The starting design is a helical minibinder of 81 residues, which lays its second and third helices across a patch of helix, strand and loop on the bacterial cobalamin biosynthesis protein CbiX. All structures and binding changes described here come from computation, not laboratory measurement.

Target sequence: MARALIIVDHGSRRPEAHAHLLWIAEQVRQRAPELGVYVAHMELAEPSIDTAIDSCVKDGASEIQVHPLFLVPGHHLTQDIPALIQRSSERHPGVRIRMTDAVGSVADLADLILRTL

Starting binder sequence: SLRRRLESLPDFSSSEKFNLLAAFDYAIREIRERKASPEEAREVARRYFEMFFATSRLSPAKKALGEEAFVAAAEEYVRQQ

A model of the two together, with the target as the first chain:
């Protein structure tokens, strides 16, 4: 596996939130079967982003994209994830690790909302 | 452990195995909080597997193998406590 995607939510102790994250990950995997799709949480549940990155590398990924499943920007988007990616890049110098736009930042979100009408 | 059981499963991708392990932590948290018996742990694991993978597009064969691994690992966890 050369490319991995880690879909990250805020984290929750409620299993229903995790179940939904897994469902999203499966939808992505089926549309891009060559992509290794992993889930992770910022807080409150395992796995952490660090754990997911380490697993991606162990599984042979050379490129890792971290996708924040957040609707609004905040400290996690502007500070926490970028800092984590910097530290993880230092642990894995042969692997390109970057953050994507958050789901809430993409222009297509408006189109998605309109499709729900 | 669930990790070792997943290593022996055919046709599961590395990311599928990782995501199964992630889901398992929720079941283990409830099992630990309830101080579940081995049989109760199996029931909890079945319930969480259903919650997490009912709408999954995994084939019925992969769901059965995944569920068996979930249940066996949950029971094993309790017996080692």
């Amino acid at each position: 596996m050369a490319r991995a995607l880690i879909i990250v939510d805020h984290g929750s102790r409620r299993p229903e939130a995790h179940a939904h994250l897994l469902w999203i990950a499966e939808q992505v995997r089926q549309r891009a079967p060559e992509l290794g799709v992993y889930v992770a949480h910022m807080e409150l549940a395992e796995p952490s982003i660090d754990t997911a990155i380490d697993s991606c590398v162990k599984d042979g990924a050379s490129e890792i994209q971290v996708h924040p499943l957040f609707l609004v920007p905040g400290h996690h988007l502007t500070q926490d994830i970028p800092a984590l990616i910097q530290r993880s890049s230092e642990r894995h110098p042969g692997v390109r690790i970057r953050m994507t736009d958050a789901v809430g930042s993409v222009a297509d979100l408006a189109d998605l909302i309109l499709r729900t009408l | 452990s669930l990790r070792r059981r997943l290593e022996s499963l055919p046709d599961f991708s590395s990311s599928e195995k990782f995501n199964l392990l992630a889901a398992f932590d929720y079941a283990i948290r409830e099992i630990r909080e309830r101080k579940a018996s081995p049989e109760e742990a199996r029931e909890v694991a079945r319930r969480y597997f259903e919650m997490f993978f009912a709408t999954s597009r995994l084939s019925p064969a992969k769901k059965a193998l995944g569920e068996e691994a979930f249940v066996a690992a949950a029971e094993e966890y309790v017996r080692q406590q």

On the binder's second helix, F18 sits among target Y38, P47, T51, A52 and S55, while S15 and N19 hydrogen bond to the backbone of a target strand. Binder E16 forms a salt bridge with target R29, and binder Y26 lies against target R14, P15 and H18. From the third helix, F52 covers target P15, H18, A19 and L22. Below, residues belong to the binder unless marked as the target's. Each step is made from the best design so far and compared with it.

Is the E16→P, Y26→R variant predicted to be a stronger binder?

Result: No, it is predicted to be weaker, and the starting design stays. The variant cannot be placed reliably on the target. Proline cannot keep the salt bridge to target R29, and arginine replaces the ring that lay against target P15 and H18. Either loss could be responsible.

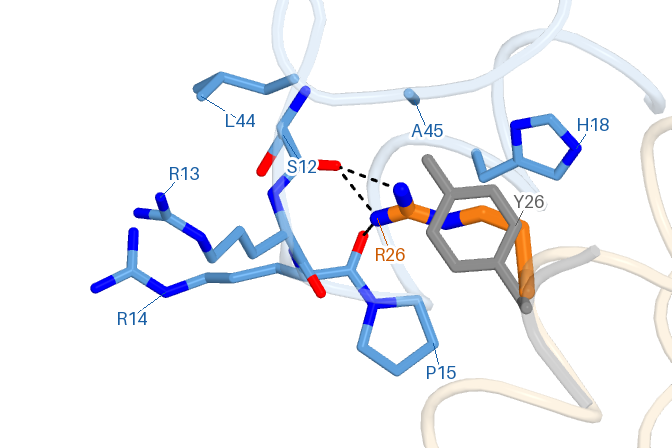
Y26→R is shown near target S12, R14, P15 and H18, with the old side chain gray, the new one orange and target residues blue. These views use one predicted model apiece and draw its polar contacts as dashes; some don't hold up in repeat predictions, and the text doesn't count them.

Is the E30→D, F52→V variant predicted to be the better binder here?

Result: Yes, predicted better, and both substitutions are carried forward. Of the target residues that F52 covered, the smaller valine keeps only L22. Y26 also shifts, leaving target S12 and P15 to lie against target L22 and hydrogen bond to target H41 and the backbone of target E46. Less bulk at position 52 may let the binder settle differently. Position 30 has no lasting contact before or after, though its contribution is not tested separately.

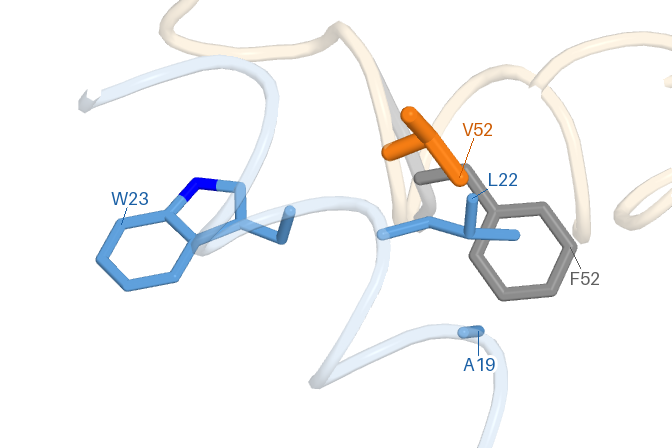
F52→V is shown near target A19, L22 and W23, with the old binder laid onto the new pose.

Do M51→R and R57→N reduce the binder's predicted hold on the target?

Result: No, the predicted hold becomes firmer, and both are kept. R51 rests on target A19, as the methionine did. N57 preserves the contacts with target Q30, adds a hydrogen bond to target R29, and removes a positive charge from beside target R31. A neutral polar side chain plausibly suits this arginine-rich spot, but the gain belongs to the pair.

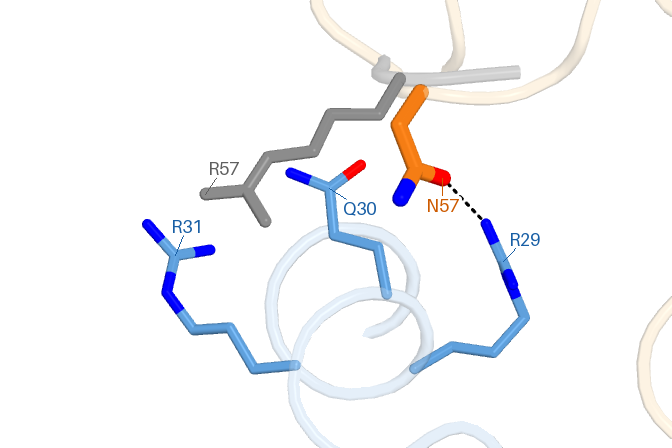
R57→N is shown beside target R29, Q30 and R31.

Is the S56→P variant expected to be a stronger binder?

Result: No, it is expected to be weaker, so serine stays. S56 touches and hydrogen bonds to target E26, whereas proline has no hydroxyl and makes no lasting contact. Next door, T55 trades its hydrogen bonds to target W23 and Q27 for one to target Q30, and N57 loses its bond to target R29. Proline appears to disturb the polar contacts of the whole loop.

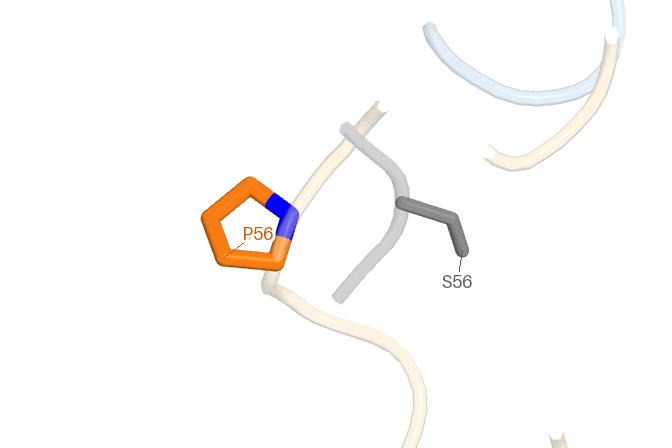
S56→P is shown with the old binder laid onto the new pose.

Is the Y48→F variant predicted to be the better binder here?

Result: Yes, predicted far better, and it becomes the best design so far. Tyrosine touched target P15 and A19, and phenylalanine reaches target H18 and L22 as well. S15 regains its backbone hydrogen bond to target V37, and Y26 presses against target H41. The only chemical change is the removal of a hydroxyl, which suggests that this face of the target helix prefers a nonpolar partner.

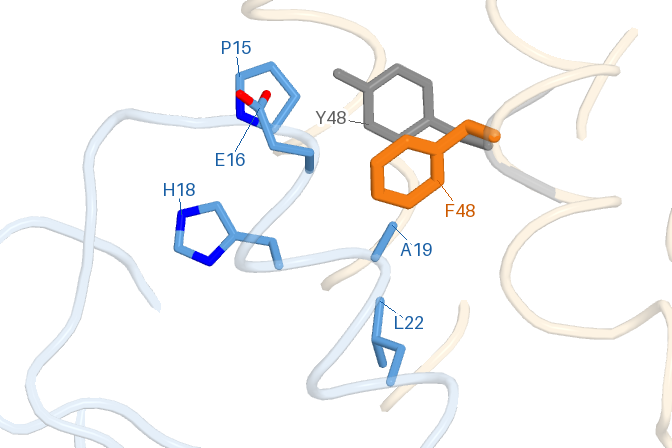
Y48→F is shown with target P15, H18, A19 and L22.

Do L9→N and E39→A loosen the binder's modelled hold on the target?

Result: Yes, the modelled hold is reduced, and neither is kept. Neither position has a lasting target contact before or after, yet S15 loses its packing and hydrogen bond with target V37. The contacts do not explain how the substitutions bring this about.

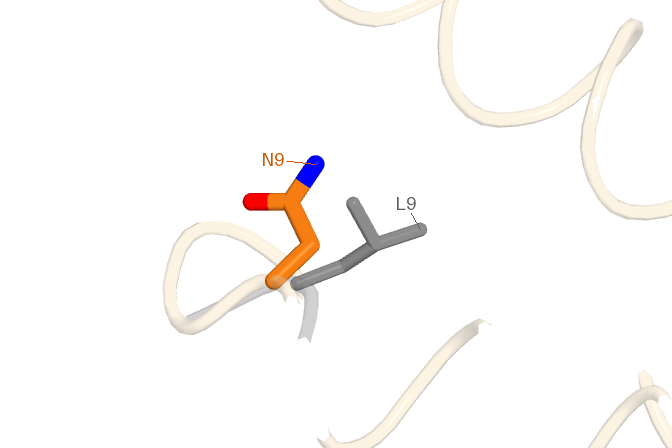
L9→N is shown, with no target residue near enough to draw.

Is the V52→I, F53→Y, L58→M variant predicted to be a stronger binder?

Result: Yes, predicted stronger, and all three are carried forward. Their partners are unchanged: position 52 lies on target A19 and L22, position 53 lies on target E26, and position 58 grazes target E26 and R29. F48 even loses touch with target H18 and L22. Isoleucine may fill its nonpolar site more snugly than valine, but the contacts offer no clear explanation.

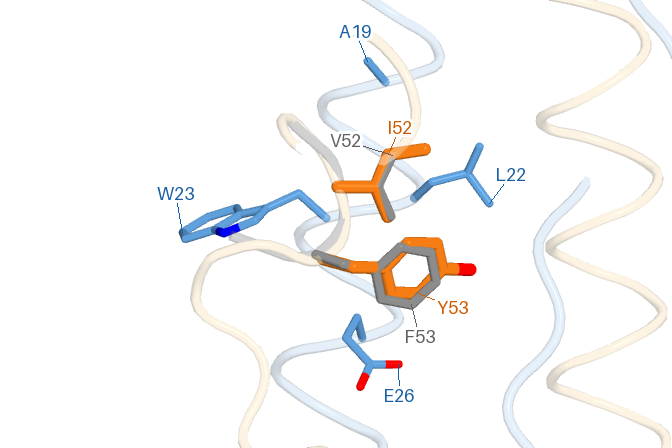
V52→I and F53→Y are shown with target A19, L22, W23 and E26.

Is the F18→V variant predicted to be the better binder here?

Result: No, predicted worse, so F18 stays. The ring spans target Y38, P47, T51, A52 and S55, of which valine reaches only Y38. S15 and N19 also lose hydrogen bonds to the backbone of target V37 and V39, respectively. A large ring probably both fills this pocket and steadies its neighbors against the strand.

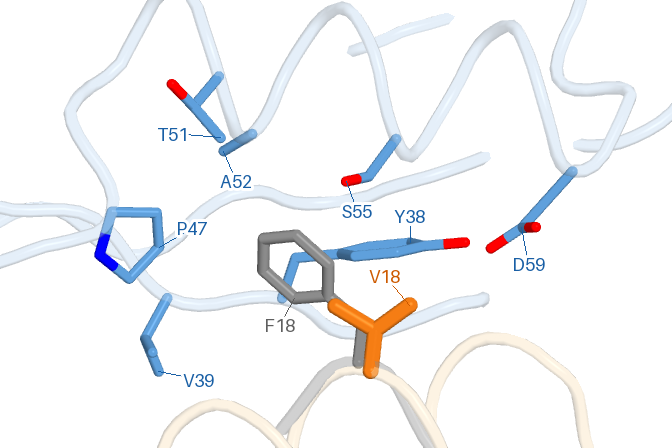
F18→V is shown with target Y38, P47, T51, A52 and S55.

Do R29→I and A73→S reduce the binder's computed hold on the target?

Result: No, the computed hold is essentially unaffected, and the best design so far stays as it is. Neither position engages the target consistently with either side chain, which fits the lack of change.

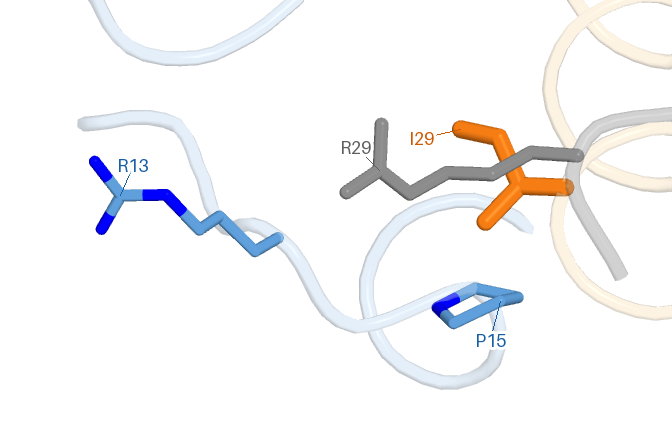
Binder R29→I is shown near target R13 and P15.

Is the E16→K, F48→V variant expected to be a stronger binder?

Result: No, it is expected to be far weaker and is dropped. No dependable bound arrangement emerges. Lysine puts a positive charge where glutamate paired with target R29, and valine shrinks the side chain that covered target P15 and A19. Both are plausible causes, and this step cannot separate them.

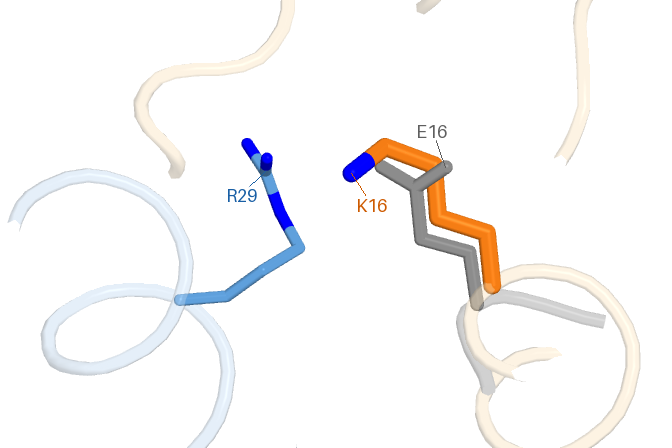
Binder E16→K is shown near target R29, with the variant laid onto the earlier design's pose.

Is the E16→D, A22→E, S56→A variant predicted to be the better binder here?

Result: No, predicted far worse, and none is kept. Its placement is too uncertain for new contacts to be read. Aspartate may be too short to pair well with target R29, glutamate brings bulk and charge to where A22 met target P47, and alanine lacks the hydroxyl that S56 offered target E26.

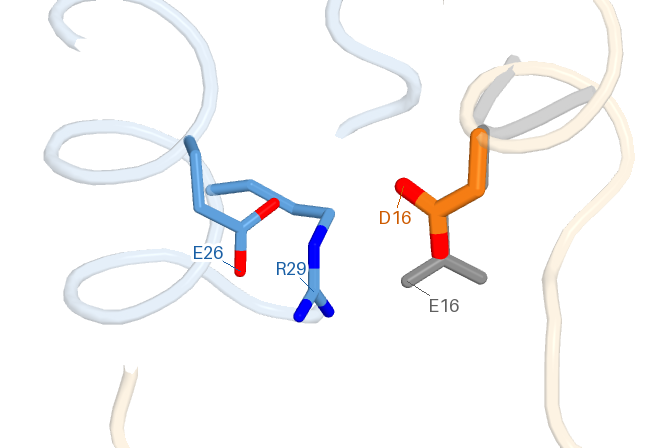
Binder E16→D is shown near target E26 and R29.

Do A23→L and R29→L weaken the binder's predicted hold on the target?

Result: Yes, the predicted hold is reduced, and the pair is set aside. L23 leans on target L22, which alanine only brushed, and L29 grazes target P15. Y26 and I52 gain contacts too, but F48 loses target A19. The added bulk may nudge the helices out of their better fit, so new contacts need not mean a better design.

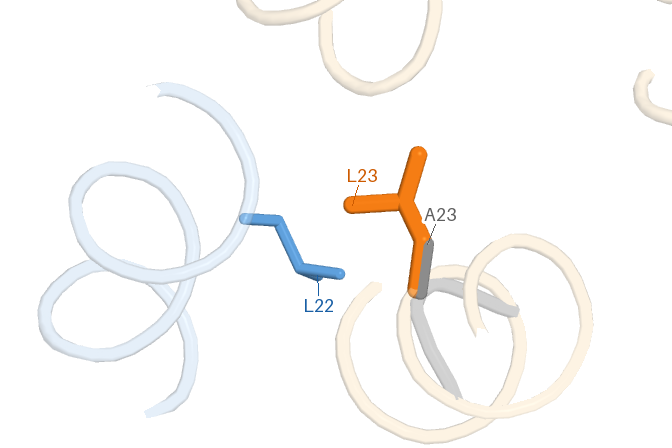
A23→L is shown beside target L22.

Is the I52→M, S56→W variant predicted to be a stronger binder?

Result: No, it is predicted to be much weaker and is discarded. It has no well-defined position on the target. Flexible methionine replaces the branched side chain on target A19 and L22, and bulky tryptophan replaces the serine bonded to target E26. Crowding at the loop is a reasonable guess, though position 52 may contribute.

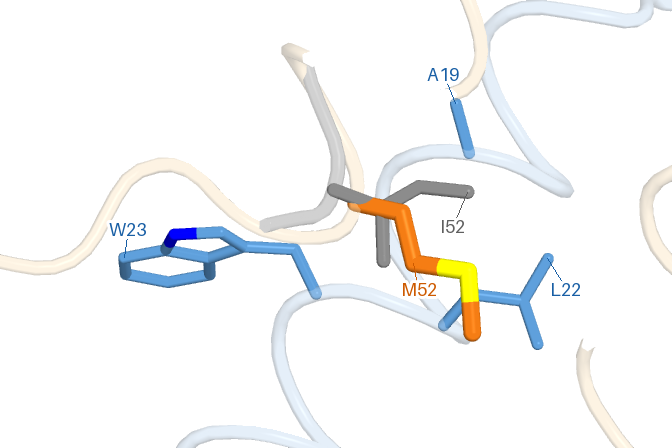
I52→M is shown with target A19, L22 and W23.

Is the A23→Y, S56→V variant predicted to be the better binder here?

Result: No, predicted far worse, and neither is kept. Y23 spreads over target H18, A19 and L22. Y26 gives up target L22, H41 and E46 and returns to its early partners, target S12 and P15, as though displaced by the new ring. V56 still touches target E26 but loses the hydrogen bond, so both substitutions could carry a cost.

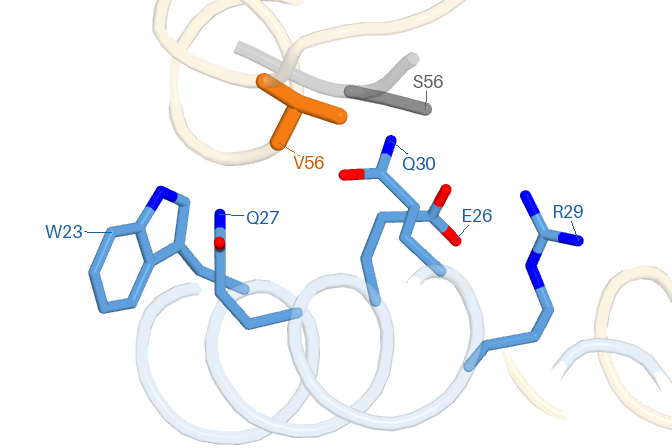
S56→V is shown with target W23, E26, Q27 and Q30.

Do K17→R, A22→N and Q80→R reduce the binder's modelled hold on the target?

Result: Yes, the modelled hold is reduced, and the best design so far is unchanged. Positions 17 and 80 have no lasting target contact, and N22 touches target P47 as alanine did. N19 no longer packs against target V39, while Y26 exchanges target L22 for target A45. A larger, polar residue at position 22 may unsettle these neighbors.

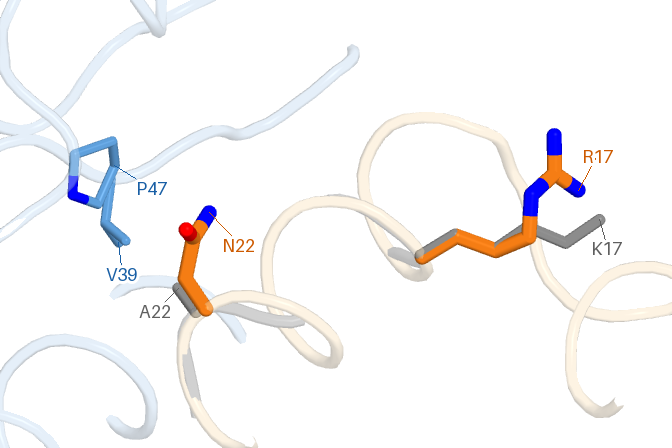
A22→N and K17→R are shown with target V39 and P47.

Is the F18→D, N57→Y variant expected to be a stronger binder?

Result: No, it is expected to be far weaker and is not kept. The prediction settles on no trustworthy complex. Aspartate puts a short, charged group into the pocket that the ring filled, a likely penalty given that valine alone was unfavorable there. Tyrosine in place of the asparagine at target Q30 may add to it.

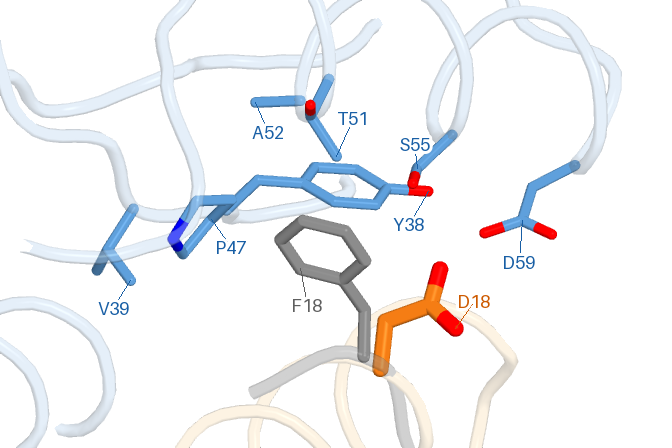
F18→D is shown with target Y38, P47, T51, A52 and S55.

Is the S14→G, F18→Y, F48→M variant predicted to be the better binder here?

Result: No, predicted comparable, so it is not adopted. Y18 keeps most of the pocket, losing target T51 but gaining contact and a backbone hydrogen bond with target V39. G14 only skims target D59, where serine rested, and M48 keeps target A19 but loses target P15. Each substitution may be tolerated, or gains and losses may cancel.

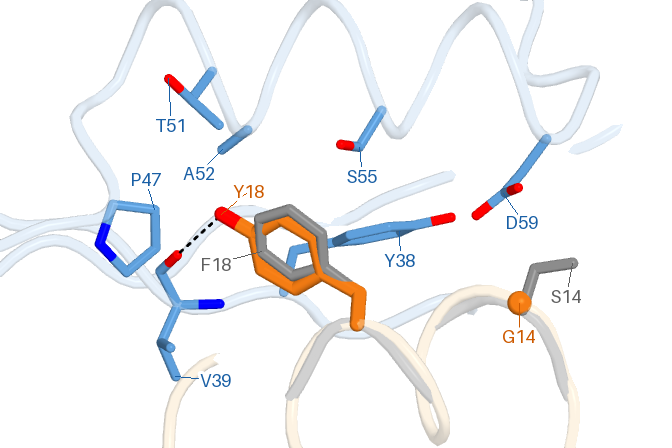
F18→Y and S14→G are shown with target Y38, V39, P47, S55 and D59.

The best design overall is the one reached with V52→I, F53→Y and L58→M. Relative to the start, it carries E30→D, Y48→F, M51→R, F52→I, F53→Y, R57→N and L58→M. It is predicted to bind far better than the starting design, and its interface is modelled with confidence.

Final binder sequence: SLRRRLESLPDFSSSEKFNLLAAFDYAIRDIRERKASPEEAREVARRFFERIYATSNMSPAKKALGEEAFVAAAEEYVRQQ

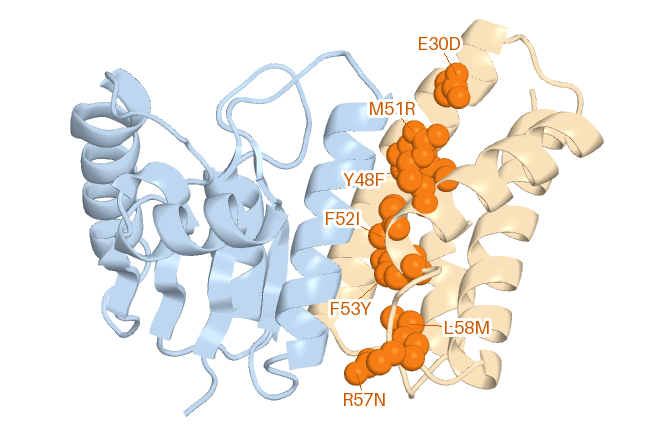
The whole final complex is shown with the target pale blue, the binder pale orange and the side chains that differ from the start as orange spheres.

Against this target, the predictions favor two mainly nonpolar anchors. One is an aromatic ring at binder position 18, in the pocket around target Y38, P47 and A52. The other covers target P15, A19 and L22, using phenylalanine at 48, the clearest single gain, and a branched aliphatic residue at 52. Tyrosine at 18 and methionine at 48 appear tolerable in the one combination tried.

Around these anchors, the favored design has S15 and N19 bonded to the target strand, E16 paired with target R29, and Y26 bonded to target H41 and E46. Its loop is small and polar, with T55, S56 and N57 meeting target W23, Q27, E26 and Q30.

The predictions argue most directly against a small side chain at 18, a tyrosine hydroxyl at 48 and proline at 56. Replacing E16, enlarging A22 or A23, and making other replacements of S56 also look best avoided, although that evidence comes only from combined substitutions.